The target is a peptidyl-prolyl cis-trans isomerase from Streptomyces.

Target sequence: MNEQPAKPEITIPEGDAPTELTTRDLVEGDGPEARPGRVVQVHYVGAAFASGREFDSSWEQNRPFKFAVGGGKAIKGLDRGVRGMKPGGRREIIVPPRLGYGKQSPSHLIPPGSTLVFVVDLLTVVGP

Starting binder sequence: MKVIVDKEGNLPEIEVESKEEAERVLKIALKELRKNGIEIESVDTVDIPFKSRASAAILIRGKRKGEERYVSIIYPTD

This is the structural model for those sequences.
Amino acid sequence: MNEQPAKPEITIPEGDAPTELTTRDLVEGDGPEARPGRVVQVHYVGAAFASGREFDSSWEQNRPFKFAVGGGKAIKGLDRGVRGMKPGGRREIIVPPRLGYGKQSPSHLIPPGSTLVFVVDLLTVVGP
Amino acid sequence: MKVIVDKEGNLPEIEVESKEEAERVLKIALKELRKNGIEIESVDTVDIPFKSRASAAILIRGKRKGEERYVSIIYPTD
Repeated sequence: MNEQPAKPEITIPEGDAPTELTTRDLVEGDGPEARPGRVVQVHYVGAAFASGREFDSSWEQNRPFKFAVGGGKAIKGLDRGVRGMKPGGRREIIVPPRLGYGKQSPSHLIPPGSTLVFVVDLLTVVGP
Repeated sequence: MKVIVDKEGNLPEIEVESKEEAERVLKIALKELRKNGIEIESVDTVDIPFKSRASAAILIRGKRKGEERYVSIIYPTD
């Protein structure tokens, strides 16, 4: 009997925010890779690096986020950060502002110039 | 629509169900912000993931006596 994965807690790494897209696998997956041209479904939680405050999550919606890798529908850092993941995997993705929202602030929880921290669970990969 | 500013001076995030509704709300929001003395600096639209859906946010940035104010109108695009 397998337990369904639970929503992860985001732990903000100590020190200054990385200046480059940074990924760290927390759980290794198995199966087809997330790569450009494929459609993925993920669970995610996102927080602002500076405050540690969560700004969005698919877990509360009980509904995975679906997007085409390389399709321009996810922010650049998330799109690039999921590449190489396999189903069942969990990855921390730290997104610098230039690959996130830059100076834009789509939420009061995401100040201009924010570095974003996502923890992403890859659920499915479909495509060629 | 009533515009309410929080303690930090931020305006609310407004969720709507469609681009058409967002455009209607945008017109109302701009009128209310100007009525309240806010000088509109920019209106931009950005793609975001929001609550598990591909979405867009219309970002209104303005000023009142040198202080910056923000309003987000968020709608799904999937």

All structures and effects on binding described here are computer predictions, not measurements.

## Variant 1: position 59

What does p.Leu59Val do in the binder's fourth strand, where leucine rests against target Gln104, Ser105 and Pro106?

Predicted affinity rises, and this variant becomes the working design. Valine still touches Ser105 and Pro106, while binder Asp44 now lies against Gln104 and binder Ser72 gains a hydrogen bond to the Ser105 backbone. A shorter side chain that suits strands may let this target loop settle closer.

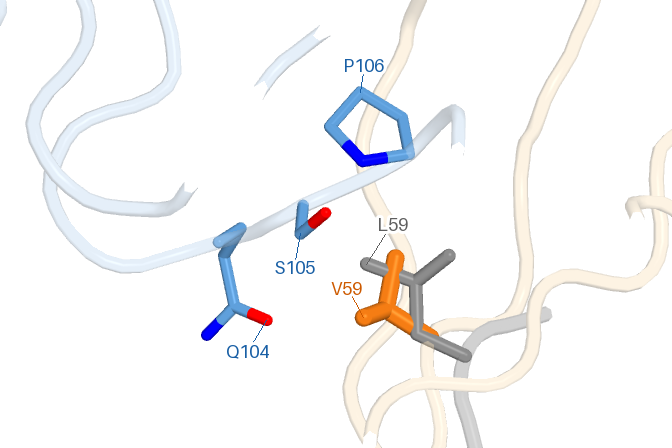
The p.Leu59Val change, with the old side chain gray, the new one orange, and target Gln104, Ser105 and Pro106 blue. These views use one predicted model apiece and draw its polar contacts as dashes; a bond that most other predictions lack is treated as absent in the text.

## Variant 2: position 70

Binder Tyr70, in the fifth strand, lies against target Ser105 and Pro112. How does p.Tyr70Gln fare?

It is disfavored by the calculation, so tyrosine stays. Glutamine hydrogen-bonds to the Ser105 backbone but misses Pro112. Binder Asp44 and Ser72 also lose contacts along target Gln104 to Pro106, so the cost may lie in a looser fit along the loop more than in the missing ring itself.

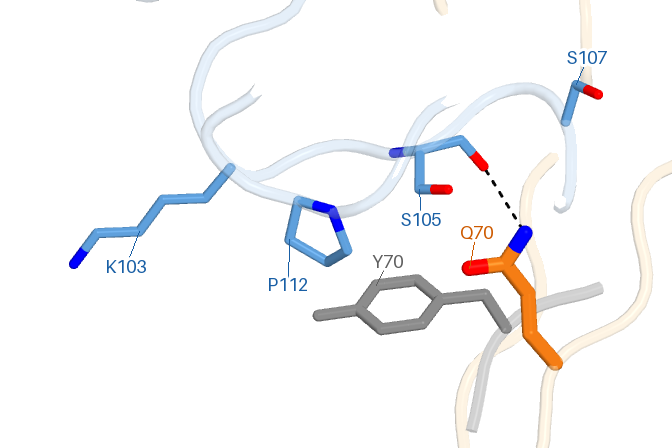
The p.Tyr70Gln change beside target Lys103, Ser105, Ser107 and Pro112.

## Variant 3: position 72

In the same strand, binder Ser72 touches target Pro106 and hydrogen-bonds to the backbone of Ser105 and Pro106. What follows from p.Ser72Ile?

The variant is expected to be a weaker binder and is set aside. Isoleucine touches target Pro106 and Ser107, but it has no hydroxyl to make those bonds. Its bulk may also push the loop away, since binder Val59 loses target Pro106 and binder Tyr70 loses target Pro112.

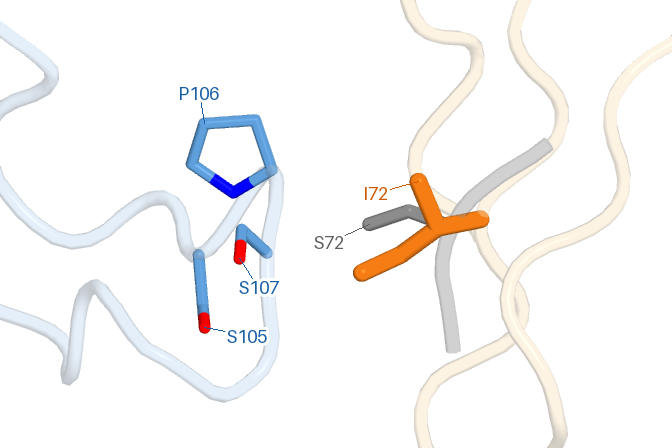
The p.Ser72Ile change with target Ser105, Pro106 and Ser107.

## Variant 4: position 53

Binder Arg53, in the fourth strand, lies against target Arg63, putting two positive charges close together. What happens with p.Arg53Glu?

Predicted affinity falls sharply, and arginine is kept. The model cannot place the variant reliably on the target, so there are no new contacts to interpret. Arginines can stack despite their like charges, and that fit may matter more here than simple charge matching.

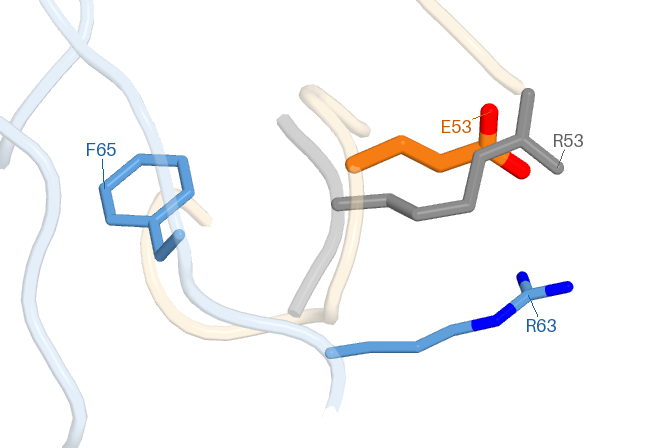
The p.Arg53Glu change near target Arg63 and Phe65.

## Variant 5: position 49

How does the design respond to p.Pro49Lys, which replaces a third-strand proline resting on target Phe65?

The calculation strongly disfavors it and finds no dependable bound arrangement, so Pro49 remains. Proline offers the aromatic ring a compact, nonpolar surface and restrains the binder's backbone. A flexible, charged lysine probably does neither job well.

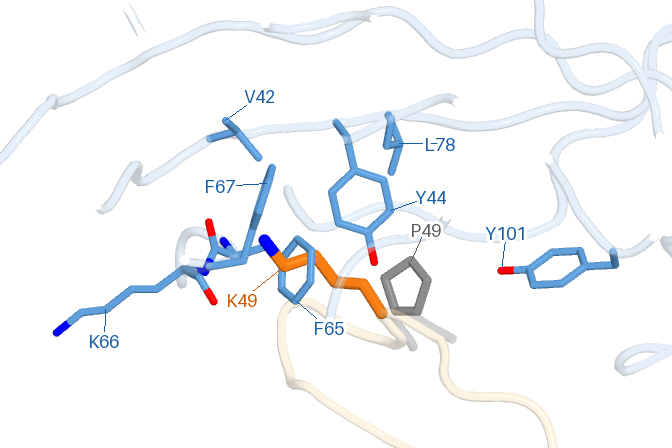
The p.Pro49Lys variant laid onto the working design's pose, with target residues including Tyr44, Phe65, Phe67 and Tyr101.

## Variant 6: positions 50 and 53

Binder Phe50 only grazes target Tyr44 and Asp56, while binder Arg53 contacts target Arg63. What is the effect of p.Phe50Lys/p.Arg53Tyr?

This variant is far less likely to bind, by the model, and is dropped. Its placement is too uncertain to read contacts from. A new charge near the target's aromatic residues could be costly, as could losing the arginine, but this pair does not separate the two.

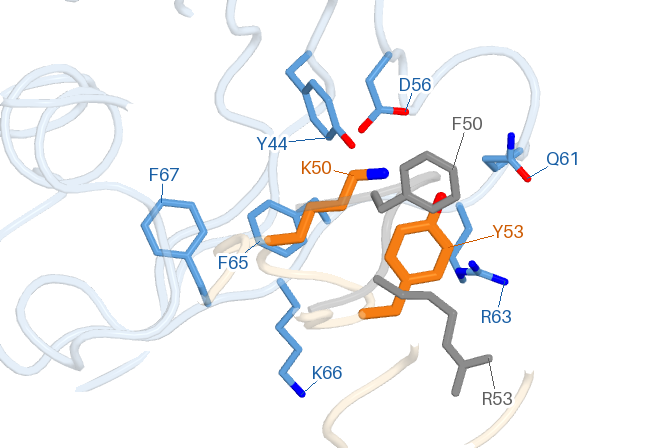
The p.Phe50Lys/p.Arg53Tyr variant laid onto the working design's pose, near target Tyr44, Asp56, Arg63 and Phe65.

## Variant 7: positions 44 and 59

Binder Asp44, in the third strand, touches and hydrogen-bonds to target Gln104, and binder Val59 meets target Ser105 and Pro106. What does p.Asp44Asn/p.Val59Leu do?

It is predicted to impair binding, and neither change is kept. Asn44 hardly reaches Gln104, which Leu59 touches again, and binder Ser72 loses its bond to the Ser105 backbone. This largely undoes variant 1, making leucine a likely contributor, though asparagine's share is unknown.

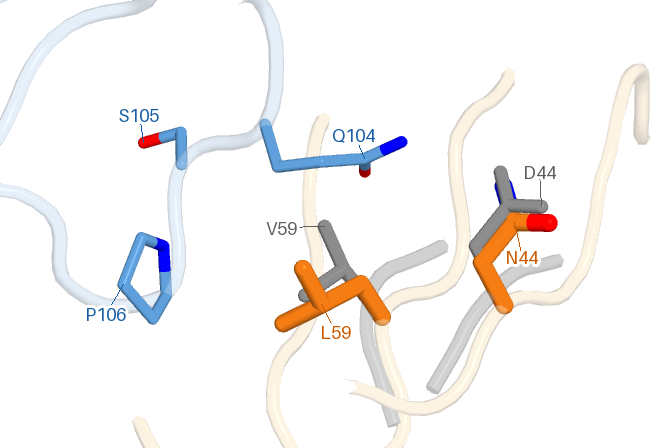
The p.Asp44Asn/p.Val59Leu changes with target Gln104, Ser105 and Pro106.

## Variant 8: position 47

Binder Asp47, in the third strand, has only glancing contact with target Gly72, Lys73, Ile75 and Tyr101. Does p.Asp47Ala make a difference?

Predicted affinity is about the same, and the working design keeps aspartate. Alanine brushes the same residues, although binder Val46 loses contact with target Gln104. The acidic group appears to contribute little here.

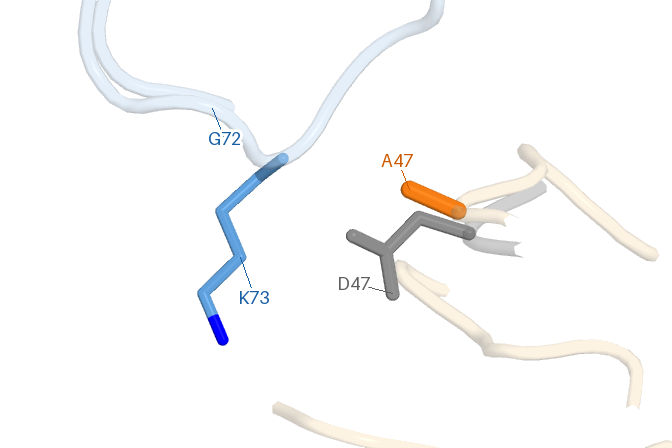
The p.Asp47Ala change beside target Gly72 and Lys73.

## Variant 9: positions 50 and 51

Binder Phe50 skims target Tyr44 and Asp56. Its loop neighbor Lys51 touches target Gln61 and hydrogen-bonds through its own backbone to target Asp56 and Arg63. How does p.Phe50Met/p.Lys51Arg fare?

A much weaker binder is expected, and the pair is rejected. No trustworthy complex emerges, so contacts cannot explain the result or single out either change. Although both are chemically mild, they may disturb the shape that presents this loop's backbone to the target.

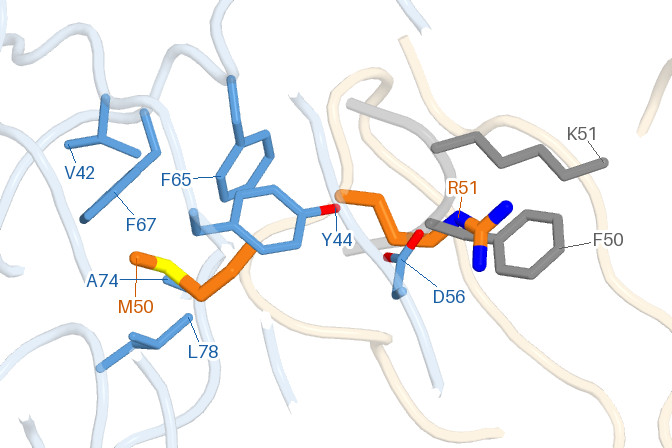
The p.Phe50Met/p.Lys51Arg variant laid onto the working design's pose, near target Tyr44, Asp56, Phe65 and Phe67.

## Variant 10: position 53

What does p.Arg53Tyr do alone, replacing the binder arginine that lies against target Arg63?

It is predicted to impair binding severely, so Arg53 stays. The model again fails to settle on a bound position. An aromatic ring appears to be a poor substitute for this arginine, and this change could by itself account for variant 6.

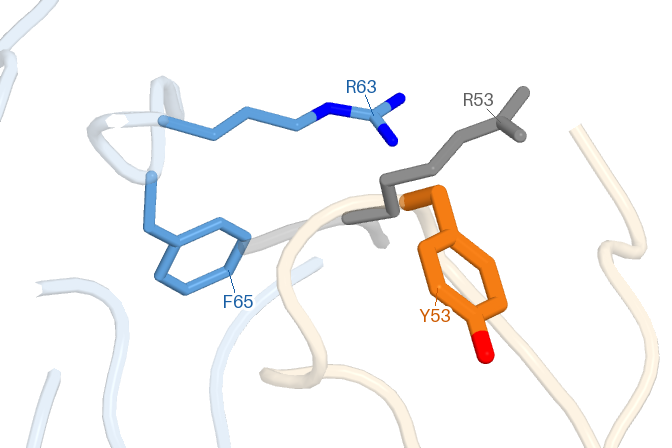
The p.Arg53Tyr change near target Arg63 and Phe65.

## Variant 11: position 52

Binder loop residue Ser52 touches target Ser58 and Gln61, hydrogen-bonds to the Arg63 backbone, and bonds through its own backbone to target Tyr44. What comes of p.Ser52Gly?

The calculation favors it, and Gly52 joins the working design. Only the backbone bond to Tyr44 survives, while binder Arg53 still touches target Arg63 without their charges sitting so close. Glycine's flexibility may let the loop turn with less strain, outweighing the lost contacts.

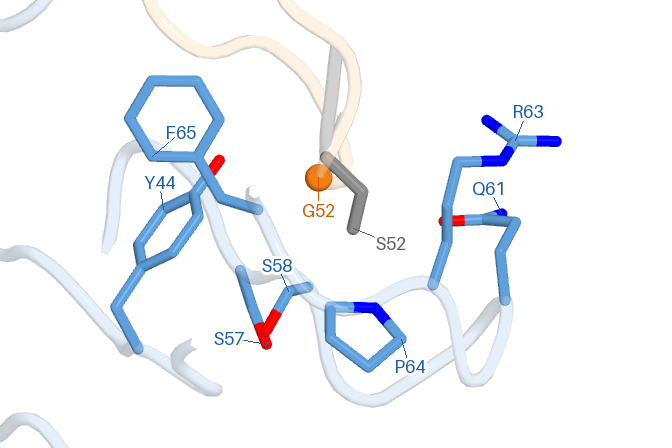
The p.Ser52Gly change among target residues including Tyr44, Ser58, Gln61 and Arg63.

## Variant 12: positions 53 and 70

With Gly52 in place, binder Arg53 contacts target Arg63, and binder Tyr70 contacts target Ser105 and Pro112. What does p.Arg53Glu/p.Tyr70Leu bring?

Predicted affinity falls, and the working design stands. Glu53 forms a salt bridge with Arg63, but Leu70 misses Pro112 and binder Ser72 loses contacts with Ser105 and Pro106. Either change could be responsible, and the salt bridge is not enough to make the pair favorable.

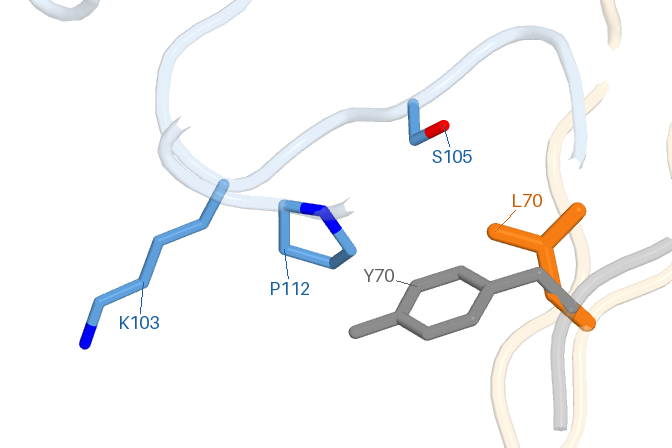
The p.Tyr70Leu change with target Lys103, Ser105 and Pro112.

## Variant 13: position 44

Binder Asp44 both touches and hydrogen-bonds to target Gln104. What happens with p.Asp44Met?

The variant is about as likely to bind, by the model, and is not carried forward. Methionine lies against Gln104 without the hydrogen bond, suggesting that the bond is dispensable or that nonpolar contact makes up for it.

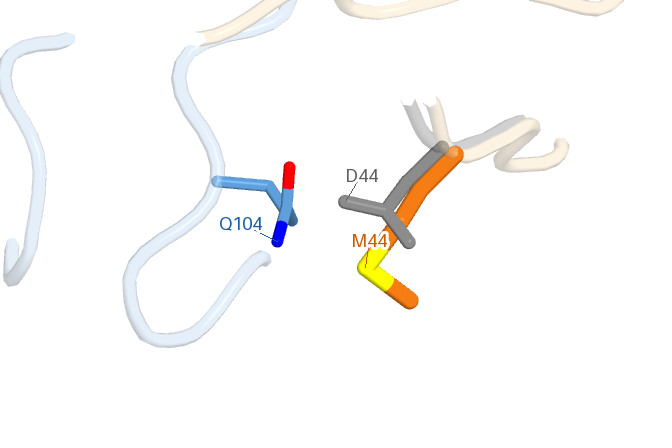
The p.Asp44Met change beside target Gln104.

## Variant 14: positions 13 and 53

Binder Glu13, in the second strand, hydrogen-bonds to target Ser107 and to both the side chain and backbone of His108. Binder Arg53 rests on target Arg63. How does p.Glu13His/p.Arg53Asp fare?

It is heavily disfavored by the calculation and discarded. Asp53 makes a salt bridge with Arg63, but His13 scarcely meets Ser107 or His108. Losing glutamate's hydrogen bonds is a plausible cost, though every variant lacking Arg53 so far also fares poorly.

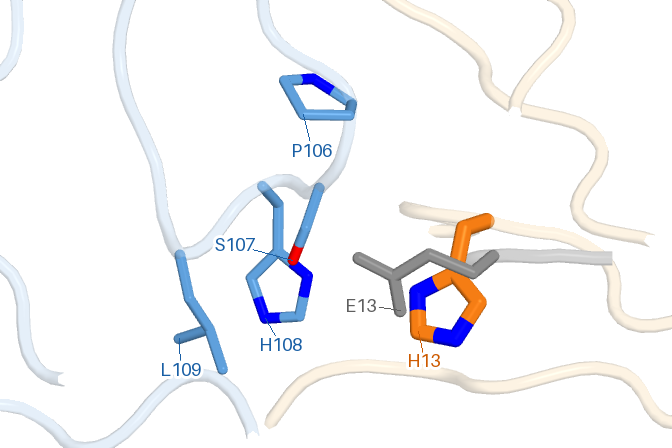
The p.Glu13His change with target Pro106, Ser107, His108 and Leu109.

## Variant 15: positions 50 and 70

What follows from p.Phe50His/p.Tyr70Asn, given that binder Phe50 grazes target Tyr44 and Asp56 and binder Tyr70 rests on target Ser105 and Pro112?

Predicted affinity hardly moves, and both old residues stay. His50 makes similarly light contact, and Asn70 touches only Ser105. Binder Ser72 loses its bond to Ser105, while binder Asp47 gains contact with target Lys73. Either both changes are tolerated or their effects offset each other.

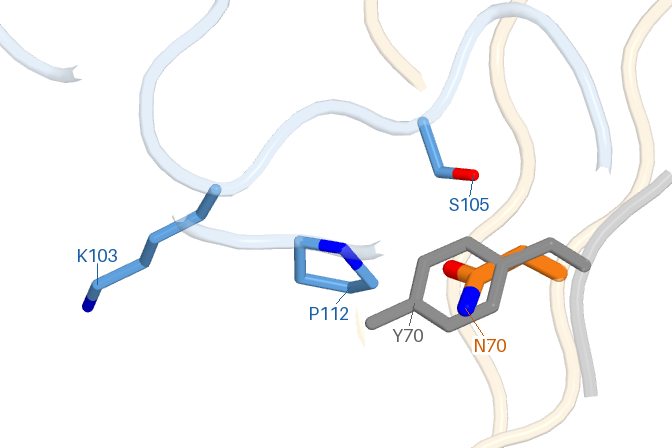
The p.Tyr70Asn change near target Lys103, Ser105 and Pro112.

## Variant 16: positions 9 and 11

Neither binder Gly9, in a loop, nor Leu11, in the second strand, touches the target consistently. What does p.Gly9Arg/p.Leu11His do?

The variant is expected to be a stronger binder, and both changes enter the working design. His11 nestles against target Ser105, Ser107 and His108 and hydrogen-bonds to the backbone of Ser105 and His108. Arg9 finds no lasting partner, and binder Ser72 no longer presses on target Pro106. Histidine's polar ring seems the likelier source of the gain, but neither change is tested alone.

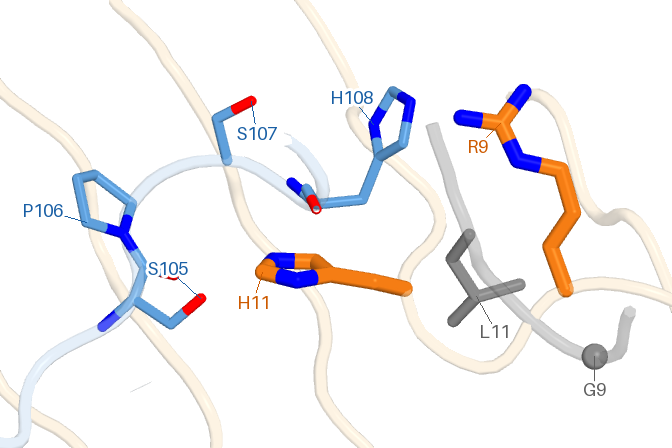
The p.Gly9Arg/p.Leu11His changes with target Ser105, Pro106, Ser107 and His108.

## Variant 17: position 11

Binder His11 now sits among target Ser105, Ser107 and His108, bonded to that loop's backbone. What is the effect of p.His11Trp?

Predicted affinity falls steeply, so histidine is retained. Tryptophan hydrogen-bonds to Ser105 and touches His108 and target Pro112, but it loses Ser107 and the backbone bonds. The site probably needs histidine's smaller ring and the placement of its nitrogens.

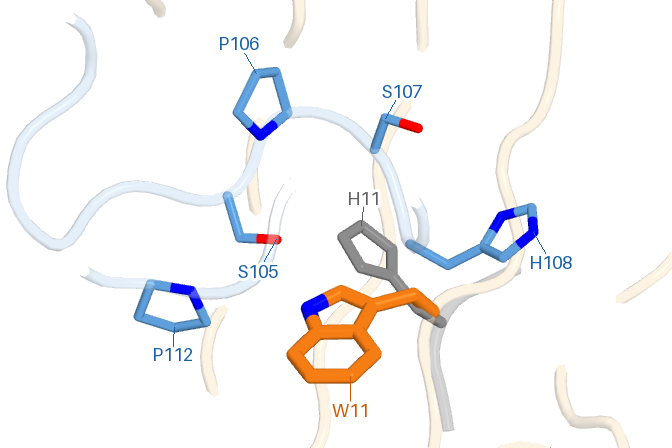
The p.His11Trp change beside target Ser105 to His108 and Pro112.

## Variant 18: position 47

Binder Asp47 still only skims target Gly72, Lys73, Ile75 and Tyr101. How does p.Asp47Pro fare?

The calculation shows no clear preference, leaving the working design as it is. Proline touches Lys73 and Ile75, and its backbone hydrogen-bonds to Tyr101. Binder Asp6 and Ala54 gain contact with target His108 and Phe65, respectively, and binder Val46 trades target Gln104 for Tyr101. These contacts do not explain why the prediction stays level.

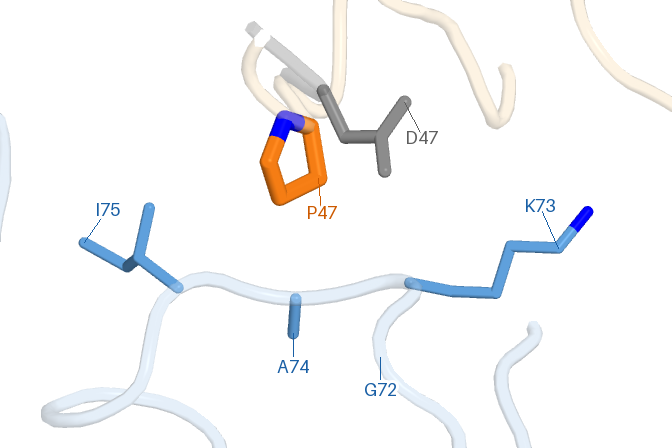
The p.Asp47Pro change with target Gly72, Lys73, Ala74 and Ile75.

## Variant 19: positions 12 and 47

Binder Pro12, in the second strand, has no consistent target contact, and Asp47 brushes target Gly72, Lys73, Ile75 and Tyr101. What happens with p.Pro12Ile/p.Asp47Pro?

The pair is predicted to improve binding, and both changes are kept. Pro47 again touches Lys73 and bonds to Tyr101, while Ile12 has no regular target partner. Binder Ile4 and Asp6 now meet target His108, with Asp6 gaining a hydrogen bond to it as binder Glu13 loses one. Binder Val46 loses target Gln104.

Since Pro47 alone makes little difference, Ile12 appears to tip the balance, perhaps by giving its strand a more regular shape. Whether it would help without Pro47 is untested.

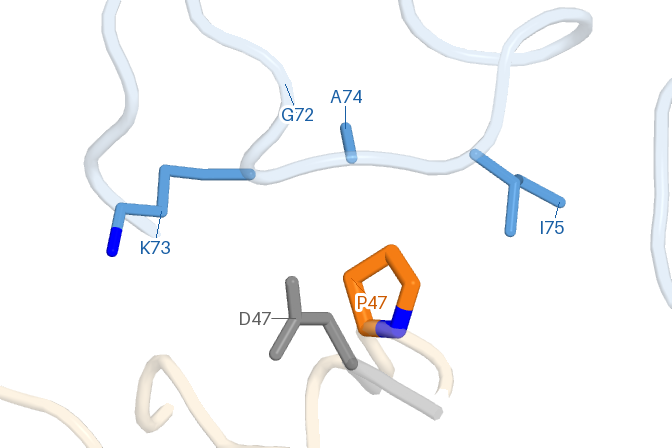
The p.Asp47Pro change in this variant, beside target Gly72, Lys73, Ala74 and Ile75.

## What the predictions favor

Variant 19 is the best design overall, with predicted binding far better than the start. It carries p.Gly9Arg/p.Leu11His/p.Pro12Ile/p.Asp47Pro/p.Ser52Gly/p.Leu59Val.

Final binder sequence: MKVIVDKERNHIEIEVESKEEAERVLKIALKELRKNGIEIESVDTVPIPFKGRASAAIVIRGKRKGEERYVSIIYPTD

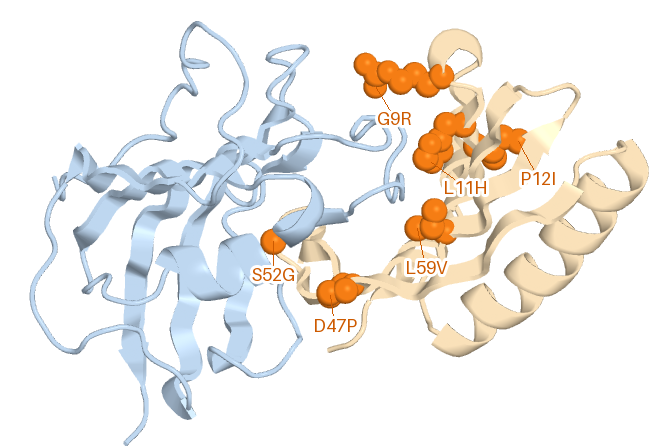
The whole final complex, with the target pale blue, the binder pale orange and side chains that differ from the start as orange spheres.

The predictions favor a binder that holds two regions of the target. Along the target loop from Gln104 to Pro112, they favor polar side chains that can bond to its backbone: binder His11, Glu13 and Ser72. Compact Val59 and the Tyr70 ring lie alongside, and Ile12 seems to help indirectly when paired with Pro47. Extra bulk is disfavored at binder positions 11, 59 and 72, as is glutamine at 70.

Around target Tyr44, Asp56, Arg63 and Phe65, the predictions favor binder Pro49 against the aromatic rings, backbone hydrogen bonds from Lys51 and a flexible Gly52, and arginine at 53. They argue against lysine at 49, methionine at 50 paired with arginine at 51, and tyrosine or an acid at 53, even where a salt bridge looks available. Binder positions 44 and 47 are more tolerant. Overall, a close fit to the target's loops appears to count for more than added contacts or matched charges.